# A helical minibinder against a MoaD/ThiS family protein

The binder covers a largely nonpolar patch of strands and loops, bordered by charged side chains, on a MoaD/ThiS family protein from Thermosipho africanus.

Target sequence: MLVKFVGSIKYLLGKSSIEIDFKGENDLFKQISKKLNKEVLIKIDKENKKTFLIINDTQPIKLSVVILNNGENILRKSKIEDGELAIILPVGGG

Starting binder, 85 residues: SDEELLEELLPLVEEFARKILERAESEETAEEIAREFLRKVEEKSKSPKALFAAASFVEVLNEIDPKKISPETFEDLFEFQWEQA

In silico complex, binder last:
Amino acid sequence: MLVKFVGSIKYLLGKSSIEIDFKGENDLFKQISKKLNKEVLIKIDKENKKTFLIINDTQPIKLSVVILNNGENILRKSKIEDGELAIILPVGGG
Amino acid sequence: SDEELLEELLPLVEEFARKILERAESEETAEEIAREFLRKVEEKSKSPKALFAAASFVEVLNEIDPKKISPETFEDLFEFQWEQA
Repeated sequence: MLVKFVGSIKYLLGKSSIEIDFKGENDLFKQISKKLNKEVLIKIDKENKKTFLIINDTQPIKLSVVILNNGENILRKSKIEDGELAIILPVGGG
Repeated sequence: SDEELLEELLPLVEEFARKILERAESEETAEEIAREFLRKVEEKSKSPKALFAAASFVEVLNEIDPKKISPETFEDLFEFQWEQA
């Protein structure tokens, strides 16, 4: 699975993309964390239609993001599928 | 109100998405479609929020393959930038 970092998030993480071995959505962010050598977690609030990325490096950072899986917002998917993931941080460093 | 302005801008986002999804894979064609979208947003509103959201939305789309995005995702990305502006 190719994971792309879109917008200012790539400067925060120091990478524009990573490749992981997709073994289902429950393992996905463990694989991402391993590749980035820092804890990366996701929180989904379906009621308020919000997706958050939590990055633990020197201090925890909570980011409002849009995550696309194969071009579709994960908020409208029943599960994350193998292929591509785009993690998008808004312009302006939100 | 901001909510009323957003509702007035969403049809422009839908039109933009349709033109992008129907076009050939020419960056020059995409750039022309984007400039027209930004012009229409400016004509509809002189709001700095609307102009910033629209410009930011176009920048995000330049980093992804828009032909693989659903039409609803275009609106999601615009609304996302709108909330940050």

Initially, the binder's third helix meets target Val6, Gly7, Lys10 and Ile88. Its fourth helix lies across target Val66, Leu68 and Pro90, with salt bridges to target Lys50 and Arg76. All structures and binding outcomes here come from computational prediction, and none is measured. Each trial edits the current lead, the best binder so far, beginning with the starting design.

## Trial 1

The edits are valine in place of Glu59 in the third helix, serine in place of loop residue Ile69, and, in the fourth helix, tyrosine in place of Glu72 and threonine in place of Gln84. The first three original residues graze target Val91, Gly71 and Arg76, respectively, while Gln84 rests on target Pro90. The variant ranks far lower and cannot be placed reliably on the target, leaving the responsible edit unknown.

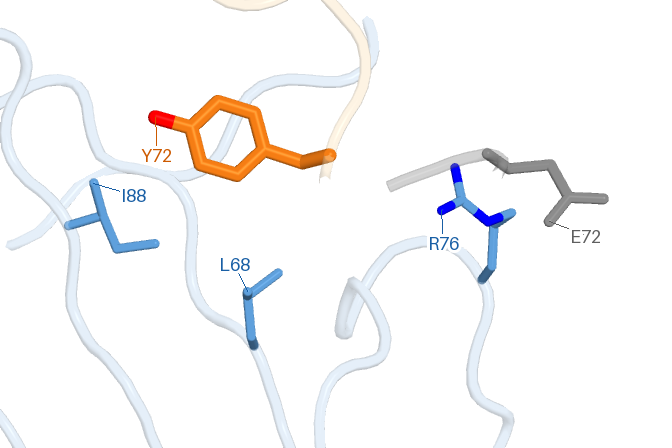
Tyrosine (new, orange) in place of Glu72 (old, gray) near target Leu68, Arg76 and Ile88 (blue), with the variant overlaid on the earlier pose. Throughout, dashed lines are the polar contacts of just the one model drawn; the text follows the consensus of the predictions, so the two can differ.

## Trial 2

The fourth helix receives arginine in place of Glu72, alanine in place of Asp76, tyrosine in place of Phe80 and methionine in place of Gln81. Glu72 skims target Arg76, while binder Asp76 forms a salt bridge with that arginine and hydrogen-bonds to target Asn73. Phe80 covers target Ser64, Val65, Val66 and Pro90, and Gln81 shares that proline.

Together the edits are expected to hurt greatly, and no dependable binding arrangement emerges. Losing the aspartate's polar bonds is one plausible cause.

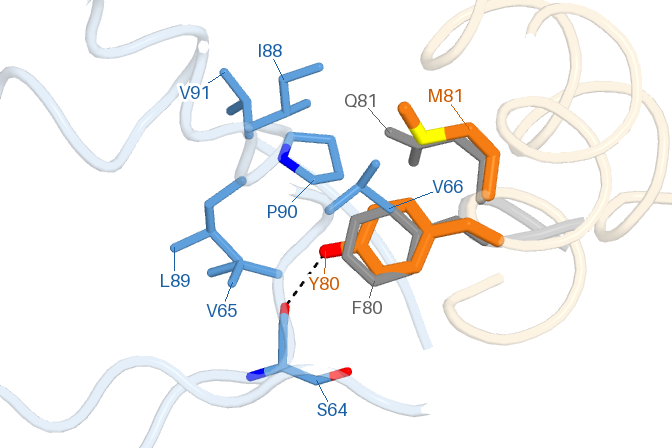
Tyrosine in place of Phe80 and methionine in place of Gln81, near target Val66 and Pro90.

## Trial 3

This trial puts leucine in place of Ile64, which meets target Val6 from the third helix, and arginine in place of Leu77, which meets target Val66 from the fourth. The pair is expected to reduce affinity sharply, and the binder's position becomes uncertain. Burying a charge against valine is probably costly, although the arginine is not tested alone.

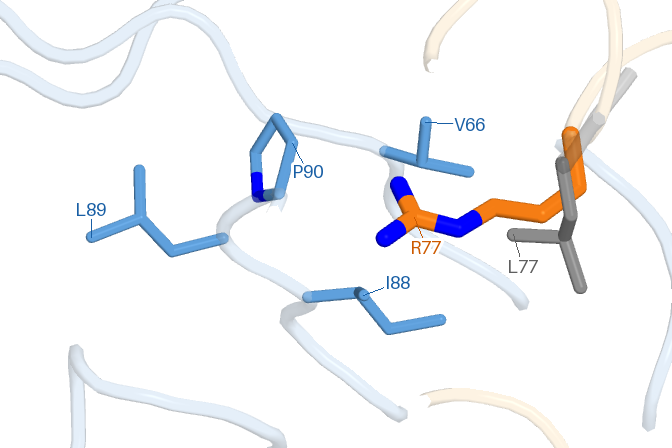
Arginine in place of Leu77, near target Val66, Ile88 and Pro90.

## Trial 4

The fourth helix takes valine in place of Phe80, which spans target Ser64 to Val66 and Pro90, and histidine in place of Glu83, the salt-bridge partner of target Lys50. The design ranks lower.

Valine reaches only target Val66 and Pro90, and histidine finds no lasting partner, though binder Leu77 gains target Ile88. Reduced coverage, the lost charge pair or both could account for the decline.

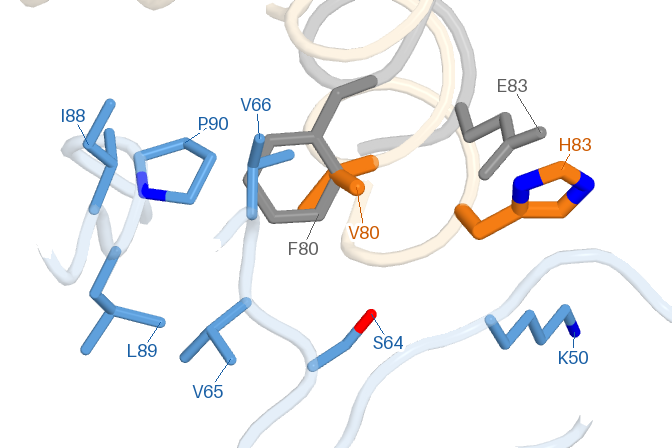
Valine in place of Phe80 and histidine in place of Glu83, near target Lys50, Val66 and Pro90.

## Trial 5

The single edit is phenylalanine in place of Ile64, the third-helix residue lying against target Val6. It is expected to hurt. The ring keeps that contact and adds target Leu68, Ala86 and Ile88, so the contacts alone do not explain the result. A rigid aromatic group may be too bulky for the helix to seat comfortably.

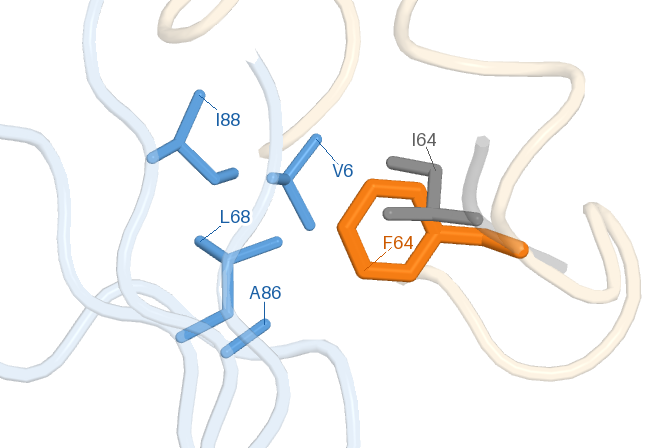
Phenylalanine in place of Ile64, near target Val6, Leu68, Ala86 and Ile88.

## Trial 6

The second helix receives arginine in place of Glu43, which has no persistent contact with the target. The ranking is essentially unchanged, and the edit is not kept. Arginine also finds no partner, which probably explains why the charge reversal is tolerated.

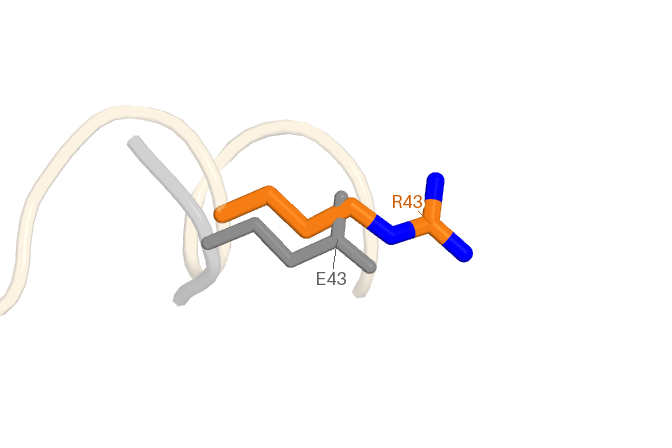
Arginine in place of Glu43, with no target residue near enough to draw.

## Trial 7

The loop takes tyrosine in place of Lys68 and leucine in place of Ser70, and the fourth helix takes tryptophan in place of Gln81 and tyrosine in place of Gln84. Both original loop residues brush target Gly71, the lysine also grazes target Asn70, and both glutamines lean on target Pro90.

This combination ranks far lower, with no trustworthy placement. The added bulk may crowd the target's loops, but no single edit can be blamed.

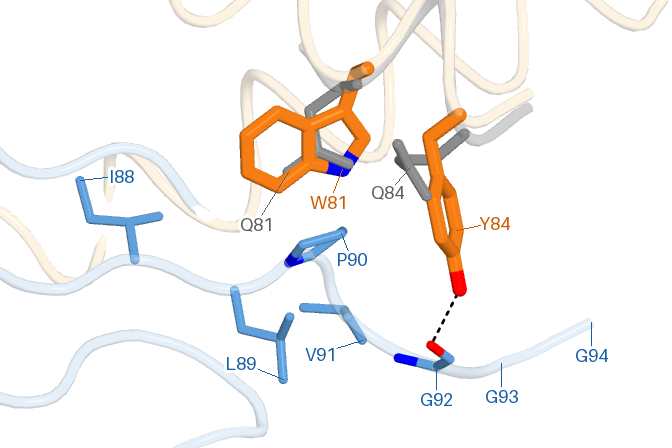
Tryptophan in place of Gln81 and tyrosine in place of Gln84, near target Ile88 through Gly94.

## Trial 8

Valine in place of Ile69 shortens a loop side chain that lightly meets target Gly71. The edit is expected to make little difference and is not adopted. Valine keeps the same faint contact, suggesting that either branched, nonpolar residue serves here.

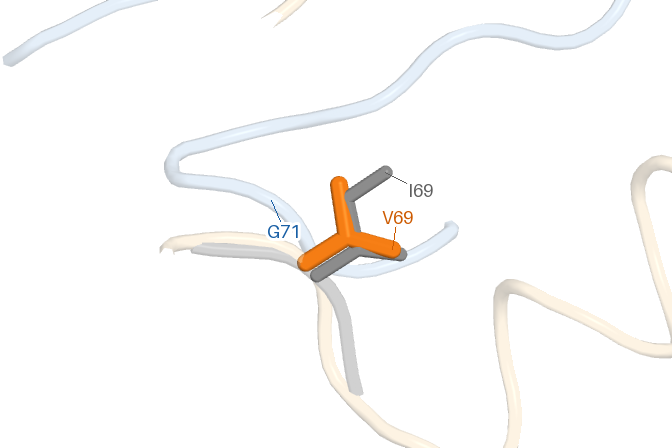
Valine in place of Ile69, beside target Gly71.

## Trial 9

Valine in place of Ile69 returns, with phenylalanine in place of Glu72, aspartate in place of Thr73 and leucine in place of Phe80 in the fourth helix. Ile69 and Glu72 graze target Gly71 and Arg76, respectively. Thr73 touches target Leu68 and hydrogen-bonds to the target's Gly71 backbone, while Phe80 covers target Ser64 to Val66 and Pro90.

The set is expected to reduce affinity greatly, and the complex cannot be modelled with confidence. A carboxylate beside nonpolar target Leu68 is a possible cause.

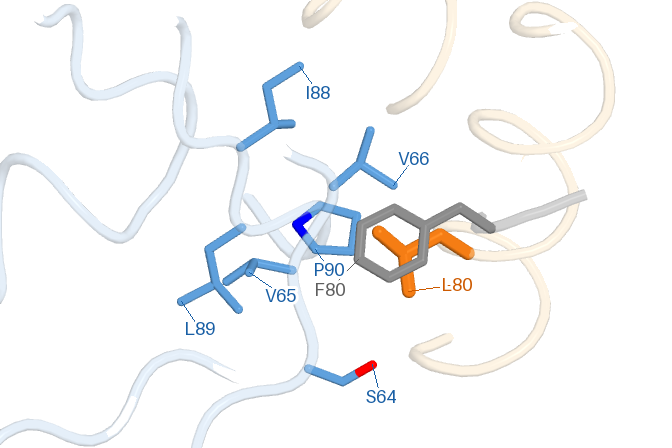
Leucine in place of Phe80, near target Ser64, Val66, Ile88 and Pro90.

## Trial 10

Arginine in place of Phe80 changes only the ring covering target Ser64 to Val66 and Pro90. The variant ranks lower. Arginine hydrogen-bonds to target Ser64 and retains target Val66 and Pro90 but loses Val65, while binder Leu77 gains target Ile88. The new bond apparently does not repay the cost of a charge on this mostly nonpolar surface.

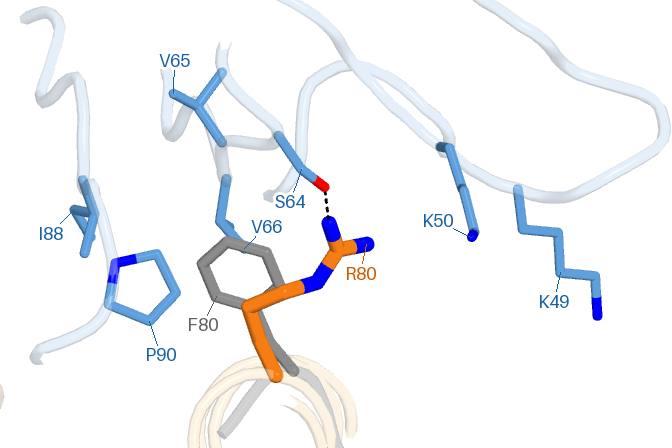
Arginine in place of Phe80, near target Lys50, Ser64, Val66 and Pro90.

## Trial 11

This trial combines lysine in place of Glu59, which skims target Val91, with leucine in place of Phe80, over target Ser64 to Val66 and Pro90. The pair is expected to enhance affinity, and the variant becomes the current lead.

Leucine keeps the ring's partners and adds target Ile88, which also gains binder Leu77 while losing binder Val60. Lysine still only skims the valine. The contacts suggest that leucine fits the patch better, but the charge reversal may also contribute. If leucine does help, its companions in trial 9 presumably outweigh it.

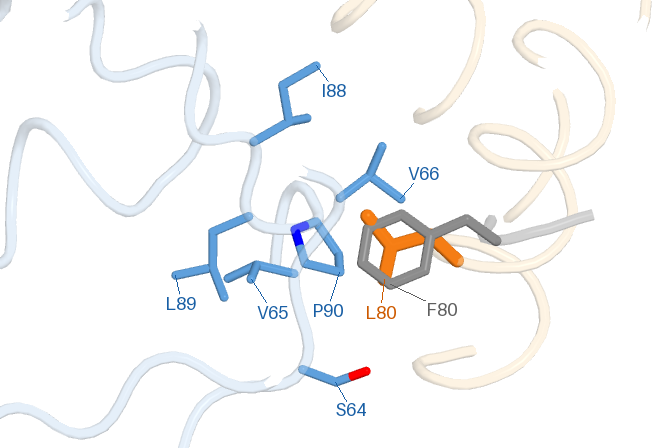
Leucine in place of Phe80, with target Ser64 to Val66 and Ile88 to Pro90.

## Trial 12

The edit is alanine in place of Thr73, which in the current lead touches target Leu68 and hydrogen-bonds to target Arg76. The design ranks higher, and the edit is carried forward.

Alanine gives up the hydrogen bond but stays against target Leu68, now joined by binder Ile69. Binder Ser70 gains hydrogen bonding to the backbone of target Gly71, including a link between the main chains. The smaller side chain probably lets the neighbouring loop settle closer.

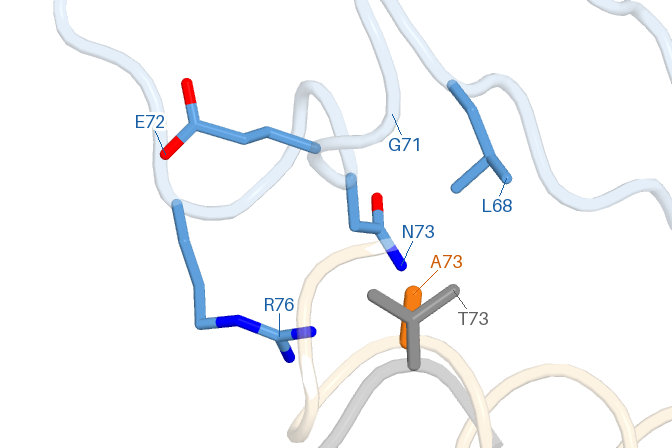
Alanine in place of Thr73, near target Leu68, Gly71 and Arg76.

## Trial 13

The first helix takes glutamate in place of Asp2, and the third takes valine in place of Phe52, alanine in place of Val60 and leucine in place of Ile64. Asp2 has no stable partner, Phe52 lies on target Gly93 and Gly94, Val60 grazes target Val6, Ile88 and Val91, and Ile64 meets target Val6. The variant ranks about level with the current lead, which stands.

Binder Leu64 adds target Ile88, and binder Lys59 and Leu80 engage target Val91 and Leu89, respectively. However, Val52 loses the glycines and Ala60 no longer reaches target Ile88. Gains and losses may cancel.

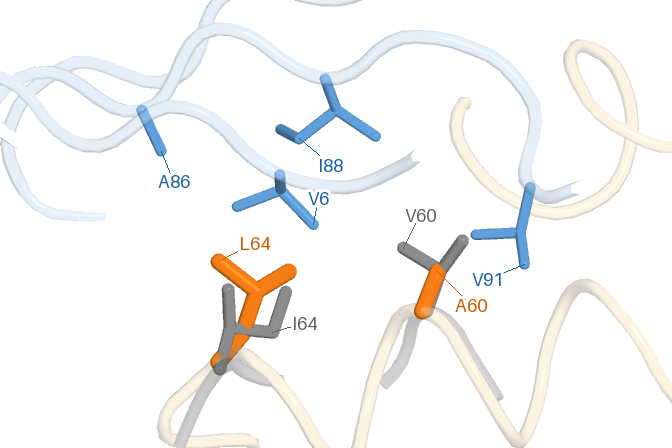
Leucine in place of Ile64 and alanine in place of Val60, near target Val6, Ile88 and Val91.

## Trial 14

The edits are arginine in place of both Glu14 and Glu43, lysine in place of Phe52 and histidine in place of Gln81. The glutamates, in the first and second helices, lack lasting target contacts. Phe52 covers target Gly93 and Gly94, while Gln81 touches target Pro90 and hydrogen-bonds to the target's Val91 backbone. The combination is expected to help and is retained.

Histidine keeps only the proline contact, lysine just reaches target Gly94, and neither arginine engages. Binder Gln84 gains a hydrogen bond to the target's Ser64 backbone, but binder Ala73, Asp76 and Leu80 lose target Leu68, Val66 and Ile88, respectively. These mixed changes do not clearly explain the gain.

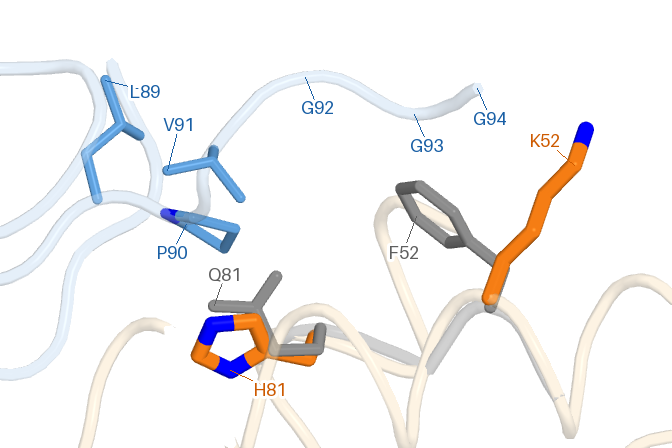
Histidine in place of Gln81 and lysine in place of Phe52, near target Leu89 through Gly94.

## Trial 15

This trial puts valine in place of Ile20 in the first helix, alanine in place of Glu28 in the second, leucine in place of Ile64 in the third and arginine in place of loop residue Lys67. Only Ile64 has a steady partner, target Val6. The result ranks higher and becomes the current lead.

Binder Leu64 and Val60 both now contact target Val6 and Ile88, and binder Leu80 regains the latter. Binder Glu63 loses its hydrogen bond to target Gly7, and binder Glu72 loosens from target Arg76. Fuller nonpolar packing is a plausible reason, perhaps needing the Val60 that trial 13 removes, but the other edits may matter despite making no steady contact.

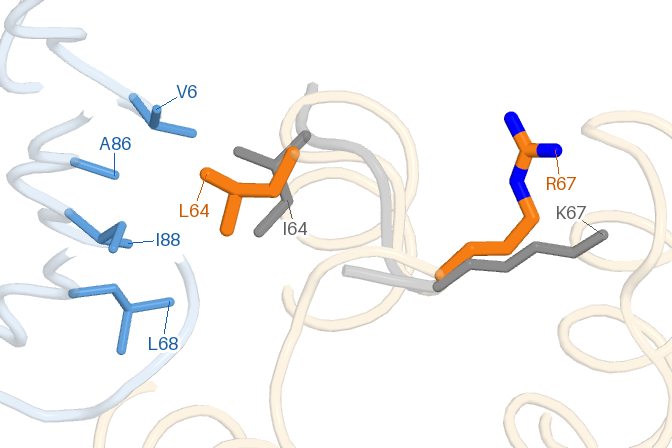
Leucine in place of Ile64 and arginine in place of Lys67, with target Val6, Leu68 and Ile88.

## Trial 16

The loop receives aspartate in place of Ile69, which now rests against target Leu68. This edit is expected to reduce affinity severely. Aspartate holds no target contact, and binder Val60 and Leu80 lose target Val6 and Ile88, respectively. Given the earlier tolerance of valine, the position appears to need a nonpolar side chain, whose support extends beyond the loop.

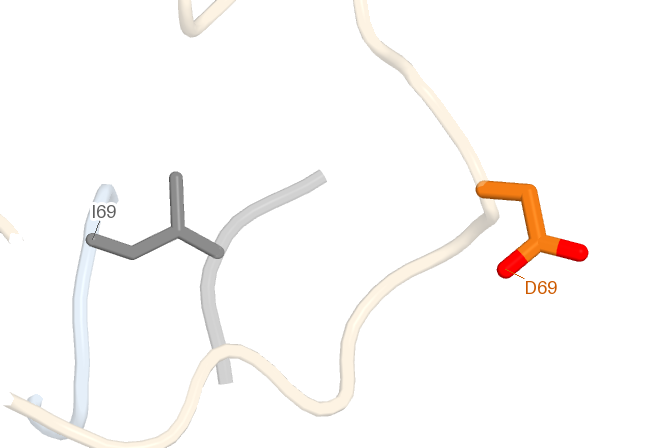
Aspartate in place of Ile69, with the old binder overlaid on the new pose and no target residue near enough to draw.

## Trial 17

Aspartate in place of Glu15 shortens a first-helix residue with no regular target partner. It is expected neither to help nor to hurt, and is not kept. The aspartate preserves the charge and likewise stays out of the interface, so the target probably meets much the same surface.

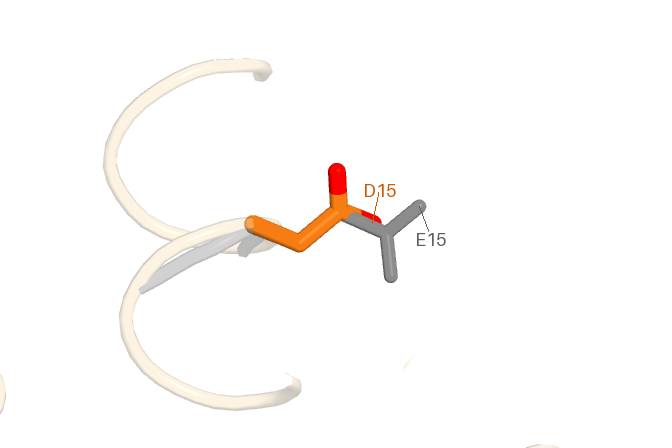
Aspartate in place of Glu15, with no target residue close enough to show.

## Trial 18

The edits are phenylalanine in place of Leu64, alanine in place of Glu72, asparagine in place of Asp76 and isoleucine in place of Gln84. Leu64 contacts target Val6 and Ile88, Glu72 brushes target Arg76, and Asp76 bonds to target Asn73 and Arg76. Gln84 joins the target's Ser64 backbone and Pro90.

The variant ranks far lower than the current lead, and its placement is unreliable. Phenylalanine at position 64 is already unfavorable alone in trial 5, and removing a salt bridge and a hydrogen-bonding side chain may compound the cost.

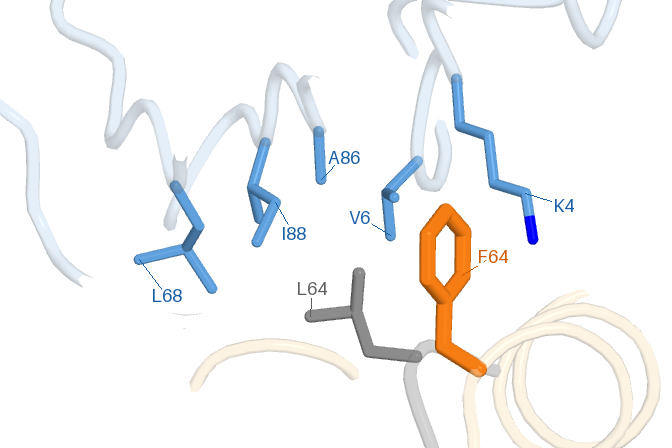
Phenylalanine in place of Leu64, near target Lys4, Val6, Leu68 and Ile88.

## The final design and the target's preferences

The best design overall is that of trial 15. It ranks far higher than the start, and its interface is predicted with confidence.

Final sequence: SDEELLEELLPLVREFARKVLERAESEATAEEIAREFLRKVERKSKSPKALKAAASFVKVLNELDPRKISPEAFEDLFELHWEQA

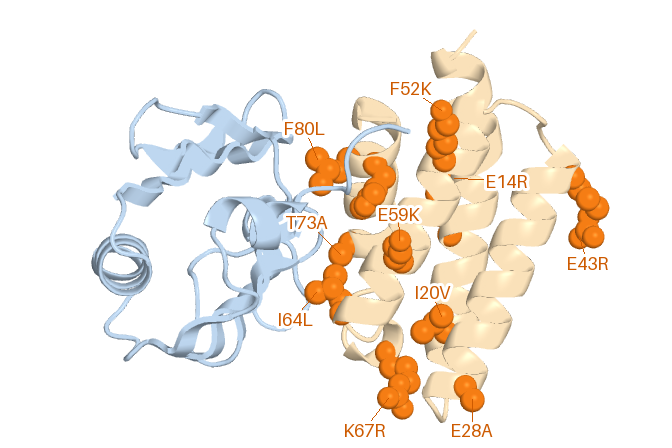
The whole final complex, with the target pale blue, the binder pale orange and side chains that differ from the start as orange spheres.

The predictions favor a core of medium-sized aliphatic side chains. Binder Val60 and Leu64 cover target Val6 and Ile88, binder Leu77 and Leu80 cover target Val66 and Ile88, and Leu80 extends to target Ser64, Val65 and Pro90. The leucines at 64 and 80 arrive with other edits, so their individual benefit is inferred. Single edits support a small residue at binder position 73 and a nonpolar one at 69, an arrangement in which binder Ile69 meets target Leu68 and binder Ser70 bonds to the target's Gly71 backbone.

Around this core, the favored designs keep acidic binder residues Glu63, Asp76 and Glu83 opposite target Lys10, Arg76 and Lys50, respectively, although none is tested alone. Binder His81 and Gln84 rest on target Pro90, with the glutamine also bonding to the target's Ser64 backbone.

The predictions disfavor an aromatic ring at binder position 64, aspartate at 69 and arginine at 80. Combined edits also suggest avoiding charge at 73 or 77, a side chain as short as valine at 80, and removal of the bordering salt bridges.